Side-chain replacements in a minibinder against cytochrome b562

The only tryptophan of the target, cytochrome b562 from Flavobacterium, sits in a short loop between two chemically different surfaces. Before it runs an N-terminal helix rich in valine and alanine, and after it comes a more polar helix bearing asparagine and glutamate.

Target sequence: MKFVKFAVAIVAFLAFQNLQAQSATAKWAPLNEYHELLSKTFHPAEGGNLTPIKNSHDALVQKSEALDVTTMPADLKTSKAVENIAVLQKLTKKLSELITNRAPDVEIMRTFQNVHDVFHRIEESCNHPNR

The binder has 85 residues and is built from two helices.

Starting sequence: SEEELDKFAIKAIKAFFRNQARYQKRMKKLQAKYRAASNKALQEGSKAAARKAKRTHLQMQRLVKKHEKTQMMYVMLFMILLALM

All structures and binding outcomes described here are computed, and none is measured. Each mutant is made from and compared with the reference, the best design so far, which is initially the starting design.

1. M85V shortens the binder's C-terminal residue, a methionine resting against target Val4 and Lys5. The replacement is predicted to leave binding essentially unchanged. Valine keeps the contact with Lys5 but not with Val4, which suggests that reaching Val4 from here is dispensable. The starting design remains the reference.

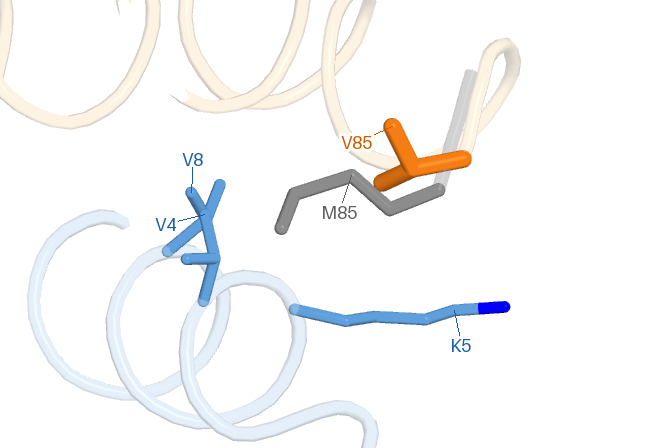
M85V beside target Val4, Lys5 and Val8, with the old side chain in gray, the new one in orange and target residues in blue. Here and below, any dashes link polar atoms that lie close in one sampled model; the discussion ignores those that don't recur across predictions.

2. F16Y+M27H alters the binder's first helix, where Phe16 lies against target Val11 and Ala15, and Met27 grazes target Ala26. The pair improves predicted binding and becomes the reference. Tyr16 retains the ring's packing and hydrogen-bonds to target Asn18, while His27 bonds to the Ala26 backbone. Binder Gln31 also gains hydrogen bonds to target Asn32 and Glu33. These polar contacts may explain the gain, but neither replacement can be credited alone.

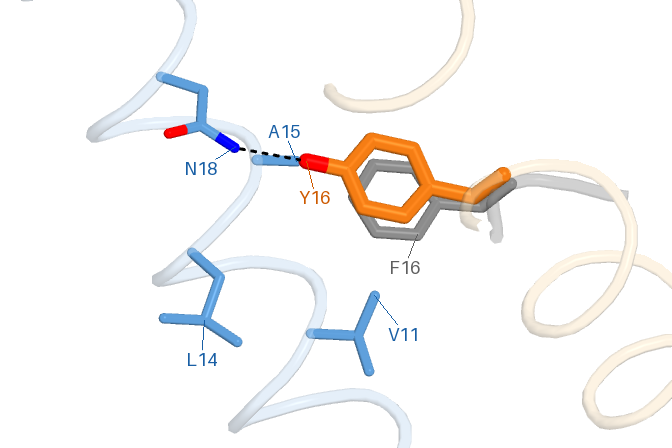
F16Y beside target Val11, Leu14, Ala15 and Asn18.

3. V75D puts a charge in the second helix, where valine packs against target Ala15 and Phe16. Computed affinity turns out about the same, and the reference stands. Aspartate only brushes this nonpolar patch, while binder Glu2 gains contact with target Met1. The contacts do not explain why the lost packing costs so little.

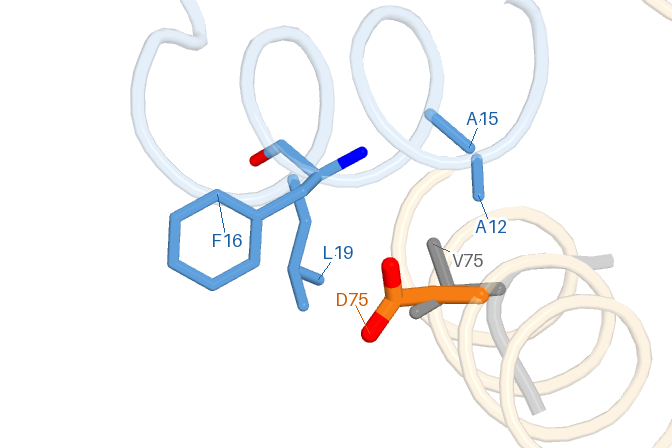
V75D with target Ala12, Ala15, Phe16 and Leu19.

4. H67Y+E68Y replaces neighbours in the second helix. Binder His67 scarcely reaches target Gln22, whereas Glu68 packs against it, forms a salt bridge with target Lys27 and lies near the like-charged target Asp75. The modelled complex shows unchanged binding, so neither replacement is kept. Tyr67 hydrogen-bonds to target Asn18 and Tyr68 lies against target Leu19 and Gln22, perhaps offsetting the lost salt bridge.

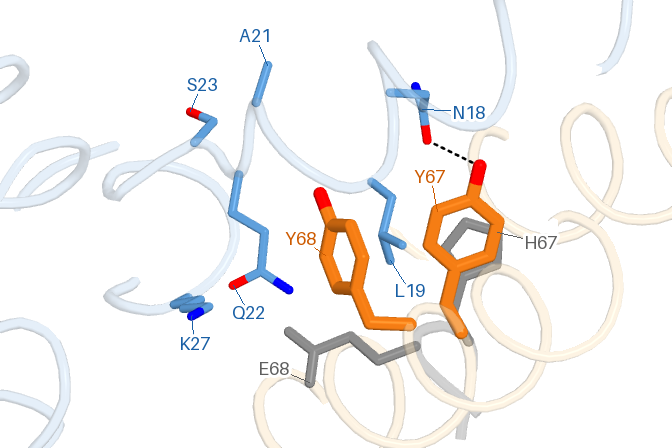
H67Y+E68Y near target Asn18, Leu19, Gln22 and Lys27.

5. Y34E+E68R changes first-helix Tyr34, which covers target Ala29, Pro30 and Glu33, and reverses the charge of Glu68, the partner of target Lys27. The mutant is predicted to engage the target less strongly than the reference and is discarded. Glu34 makes no stable contact, although Arg68 hydrogen-bonds to target Gln22 and the Leu19 backbone. The binder shifts, and its Gln31 loses target Asn32. Losing the ring and bringing like charges together could both contribute.

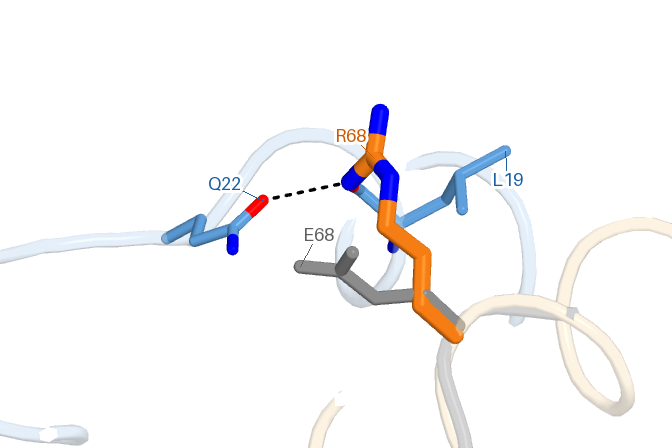
E68R with target Leu19 and Gln22, the old binder superimposed on the new pose.

6. I13D+F78W acts on both binder helices. Ile13 contacts target Ala7, Val8 and Val11, and Phe78 contacts target Val8, Val11 and Ala12. Affinity is estimated to be far lower than that of the reference, which is retained. Asp13 holds only Val11, Trp78 extends to target Ala15, and binder Gln31 loses hydrogen bonds. A carboxylate in this hydrophobic patch is a plausible cause, though the bulkier ring may also disturb the fit.

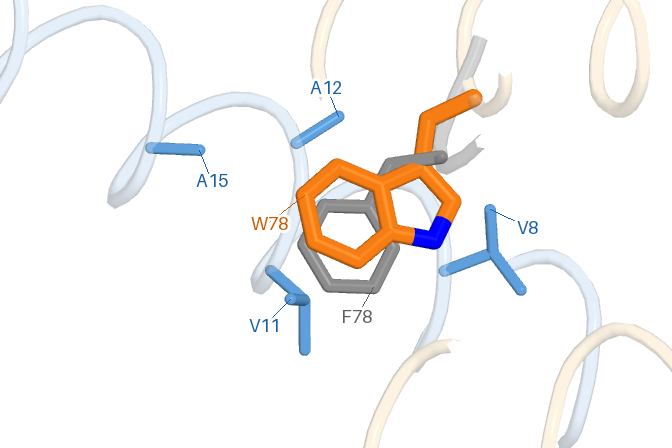
F78W with target Val8, Val11, Ala12 and Ala15.

7. L81S+L82M replaces two leucines near the end of the second helix. Leu81 has marginal contact with target Val8, while Leu82 sits against target Lys5, Val8 and Ala9. The pair greatly weakens predicted binding and is not kept. The binder cannot be placed reliably on the target, so its new contacts are unknown. Serine might destabilize the helix or its packing, but this is conjecture.

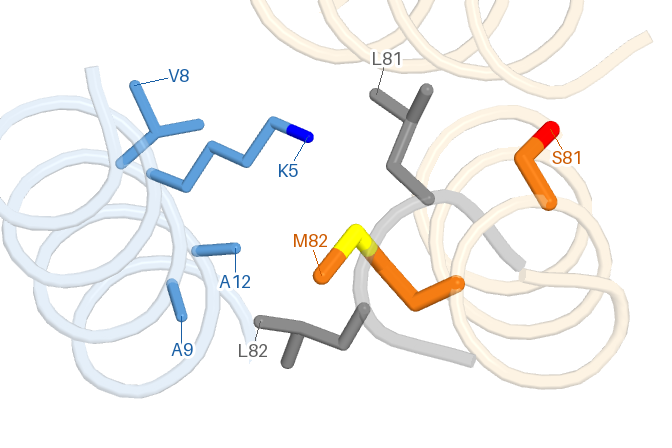
L81S+L82M with target Lys5, Val8, Ala9 and Ala12.

8. M60I+M85D replaces second-helix Met60, which touches target Ala29, and terminal Met85, which touches target Val4 and Lys5. The combination improves modelled binding and becomes the reference. Ile60 only skims target Ala26 and Ala29, Asp85 exchanges packing for a salt bridge with Lys5, and binder Glu2 gains contact with target Met1. The salt bridge is conspicuous, but this mutant cannot show which replacement helps.

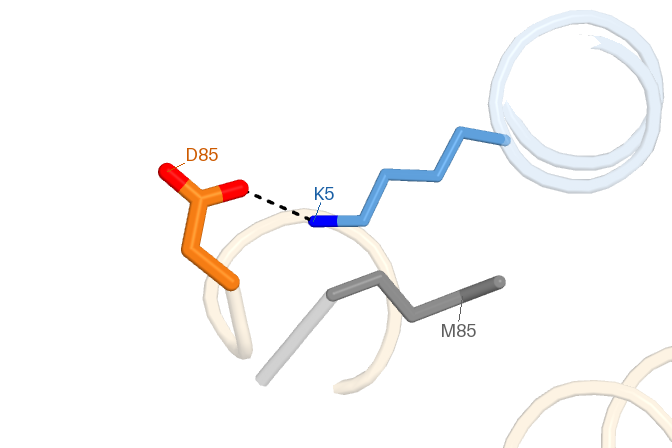
M85D with target Lys5, the old binder superimposed on the new pose.

9. H27M restores the binder's original methionine where histidine packs against target Ala26 and bonds to its backbone. Predicted affinity turns out unchanged, and His27 stays. Methionine loses the hydrogen bond and binder Gln31 loses target Ala29, while binder Phe78 gains target Ala15. The histidine's bond therefore seems inessential in this background.

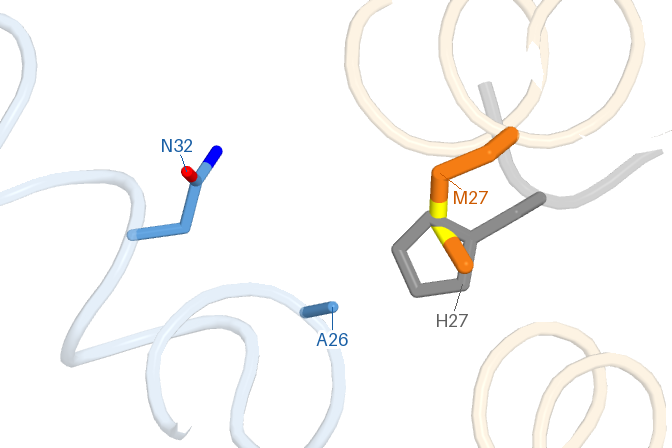
H27M beside target Ala26 and Asn32.

10. E2Q+E68A removes two binder charges, at first-helix Glu2, which rests on target Met1, and at Glu68, which pairs with target Lys27. The computed complex shows much the same binding, and the reference stands. Both new residues make only glancing contact, and the salt bridge between binder Asp85 and target Lys5 also disappears. These ion pairs probably contribute little, as is common when water competes for the charges.

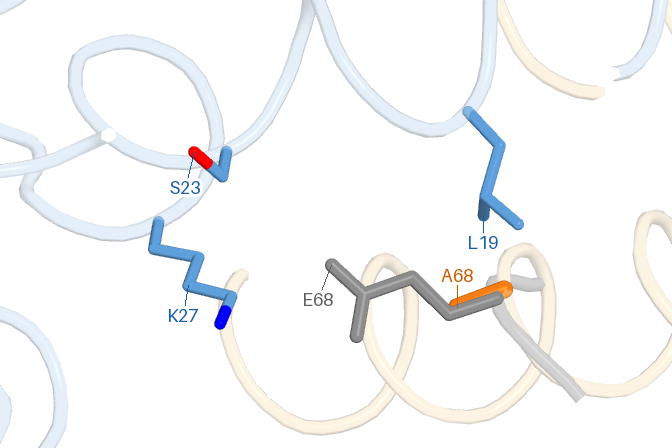
E68A with target Leu19, Ser23 and Lys27.

11. Q31F replaces a first-helix glutamine that hydrogen-bonds to target Asn32, Glu33 and the Ala29 backbone. The mutant is expected to engage the target about as strongly as the reference and is not adopted. Phenylalanine packs against target Ala26, Ala29 and Asn32, and binder Tyr23 gains a bond to target Gln22. The new contacts appear to compensate for the lost polar network.

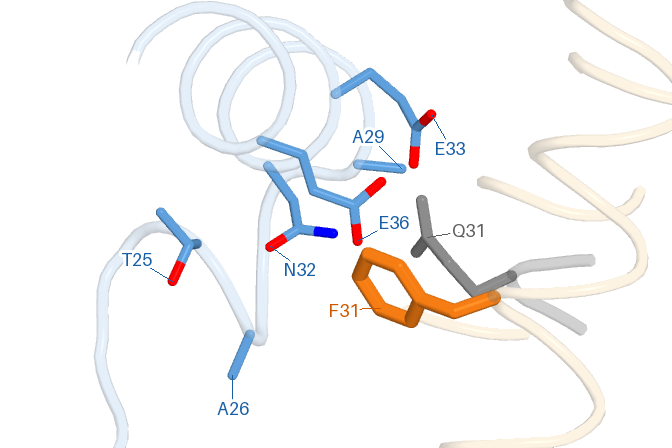
Q31F near target Ala26, Ala29, Asn32 and Glu33.

12. E2F places an aromatic ring near the binder's N terminus, where glutamate touches target Met1. Estimated affinity is close to that of the reference, so Glu2 remains. The ring hardly meets Met1, suggesting that this edge of the interface offers it no useful pocket.

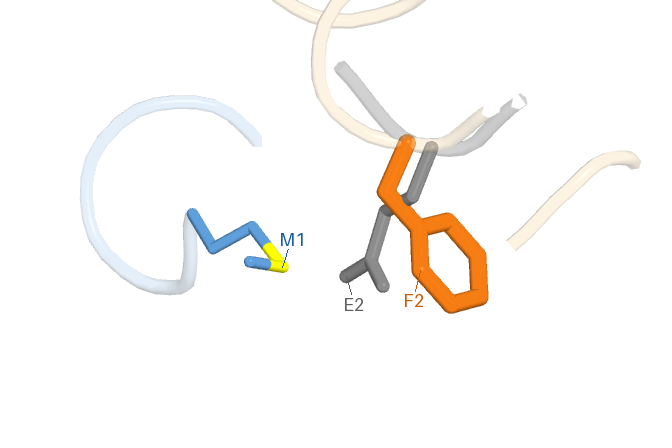
E2F beside target Met1.

13. D85M returns methionine to the binder's C terminus, where aspartate pairs with target Lys5. The replacement strengthens predicted binding and is carried forward. Met85 again lies against target Val4 and Lys5. Since valine also serves here in mutant 1, nonpolar character seems more useful than the salt bridge. The new reference differs from mutant 2 only by M60I, which points to Ile60 as the source of the gain in mutant 8, although its sparse contacts do not explain why.

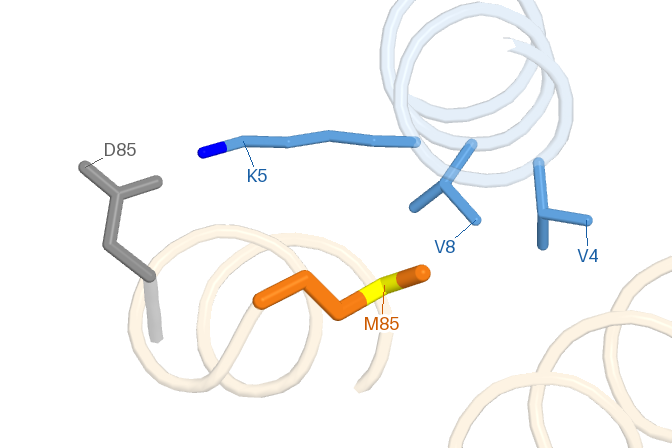
D85M with target Val4, Lys5 and Val8.

14. E68T shortens the binder glutamate that contacts target Gln22 and pairs with target Lys27. It has no appreciable effect on modelled binding and is not kept. Threonine merely grazes target Leu19 and Gln22, again implying that the salt bridge is expendable.

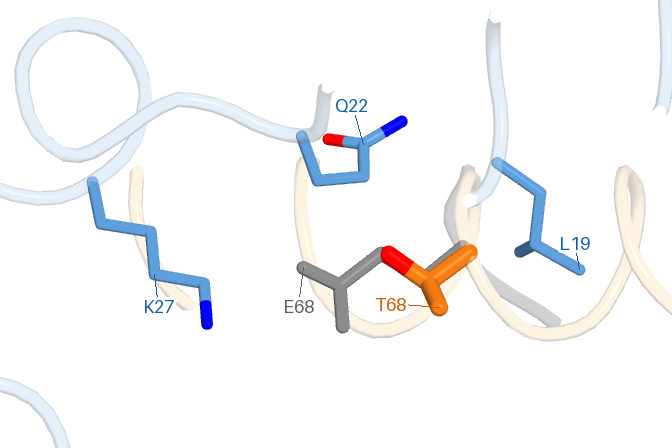
E68T with target Leu19, Gln22 and Lys27.

15. V64W enlarges a second-helix residue seated against target Ala26 and Lys27. Computed affinity turns out about the same, and Val64 stays. Tryptophan touches the same residues, while binder Glu68 loses its contacts with target Gln22 and Lys27. The position apparently has room for bulk but draws no net benefit from it.

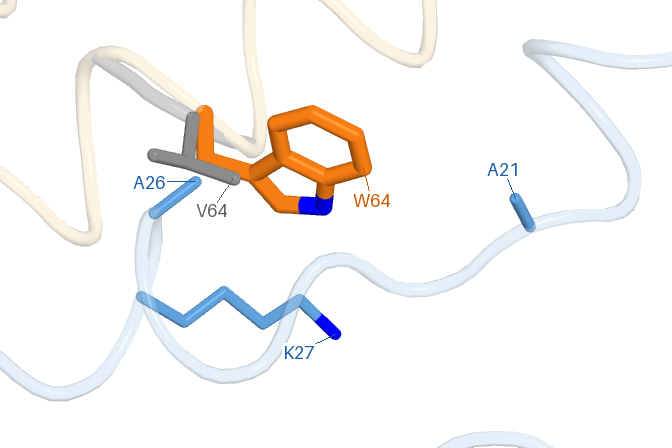
V64W with target Ala21, Ala26 and Lys27.

16. H27W+V64D changes binder His27, bonded to the backbone of target Ala26, and binder Val64, packed against target Ala26 and Lys27. The predicted complex shows severely impaired binding, and the pair is discarded. Trp27 preserves the backbone bond, but Asp64 makes little contact, and binder His57 loses its bond to the target Ala29 backbone. Exchanging valine's packing for a charge is a likely cause, although a contribution from tryptophan cannot be excluded.

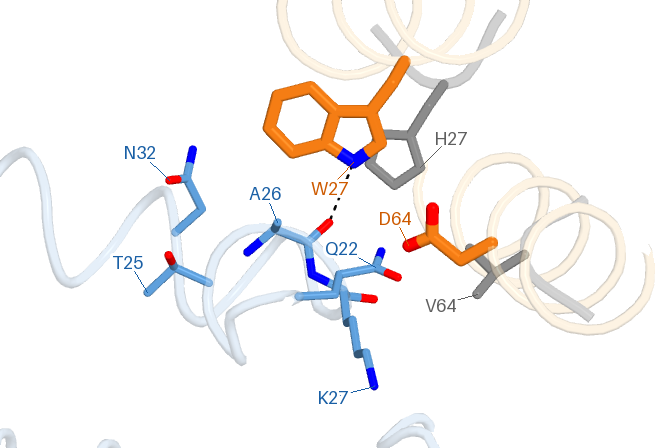
H27W+V64D near target Gln22, Ala26, Lys27 and Asn32.

17. E68Q neutralizes the binder glutamate beside target Gln22 and Lys27 while preserving its shape. The mutant is predicted to engage the target as strongly as the reference, which stands. Glutamine keeps the Gln22 packing without the salt bridge, giving the most direct indication that this charge matters little.

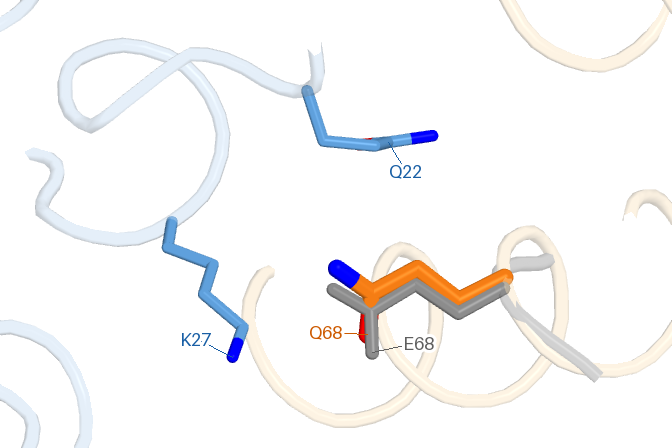
E68Q with target Gln22 and Lys27.

18. H57N replaces a second-helix histidine that lies against target Trp28 and Ala29 and bonds to the backbone of target Lys27 and Ala29. Affinity is estimated to be higher, and the mutant becomes the reference. Asparagine keeps the Ala29 bond and reaches the backbone of target Thr71. Binder Gln61 also bonds to that backbone and packs against target Pro73, while binder Tyr23 bonds to target Gln22. The smaller side chain may let the helix settle against this additional stretch of the target.

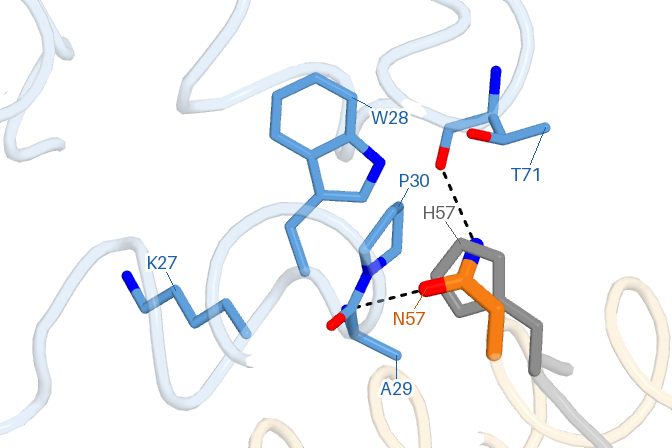
H57N with target Lys27, Trp28, Ala29, Pro30 and Thr71.

19. L82Q introduces an amide where binder leucine meets target Lys5, Val8 and Ala9. It leaves predicted binding unchanged, and Leu82 is retained. Glutamine contacts the same residues, probably through its methylene groups. This tolerance casts suspicion on L81S in mutant 7, though neither replacement in that pair is tested alone.

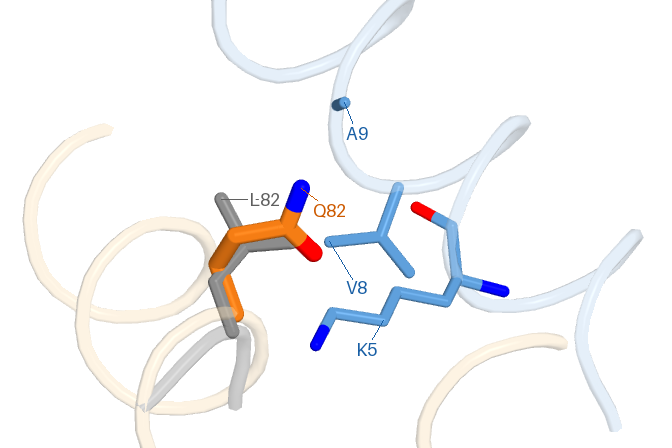
L82Q with target Lys5, Val8 and Ala9.

The best design overall is mutant 18, which carries F16Y+M27H+H57N+M60I. It is predicted to bind far better than the starting design, and its interface is modelled with confidence.

Final sequence: SEEELDKFAIKAIKAYFRNQARYQKRHKKLQAKYRAASNKALQEGSKAAARKAKRTNLQIQRLVKKHEKTQMMYVMLFMILLALM

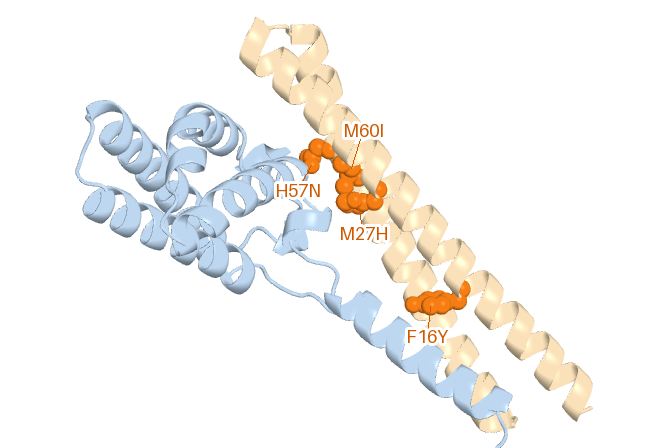
The whole final complex, with the target in pale blue, the binder in pale orange and the side chains that differ from the start as orange spheres.

The predictions favor a binder that covers the target's N-terminal helix with nonpolar and aromatic side chains. Binder Ile10, Ile13, Tyr16, Phe17, Val75, Phe78 and Leu82 supply that surface, and methionine is preferred to aspartate at position 85. Around target Trp28, they favor a small hydrogen-bonding residue at binder position 57, where asparagine links the backbones of target Ala29 and Thr71, together with isoleucine at 60. Binder Tyr34 and Val64 provide packing nearby. Tyr16 and His27 are favorable as a pair, although the histidine can later be reverted without evident cost.

Binder positions 2, 31 and 68 accept quite different side chains, 64 accepts a large ring, and 75 and 82 tolerate the polar residues tried there alone. The predictions argue against acidic residues at binder positions 13, 34 and 64 and against serine at 81, with the reservation that each appears only alongside a second replacement. On the whole, they favor preserving nonpolar packing and extending contact with the target's backbone over adding salt bridges to its lysines.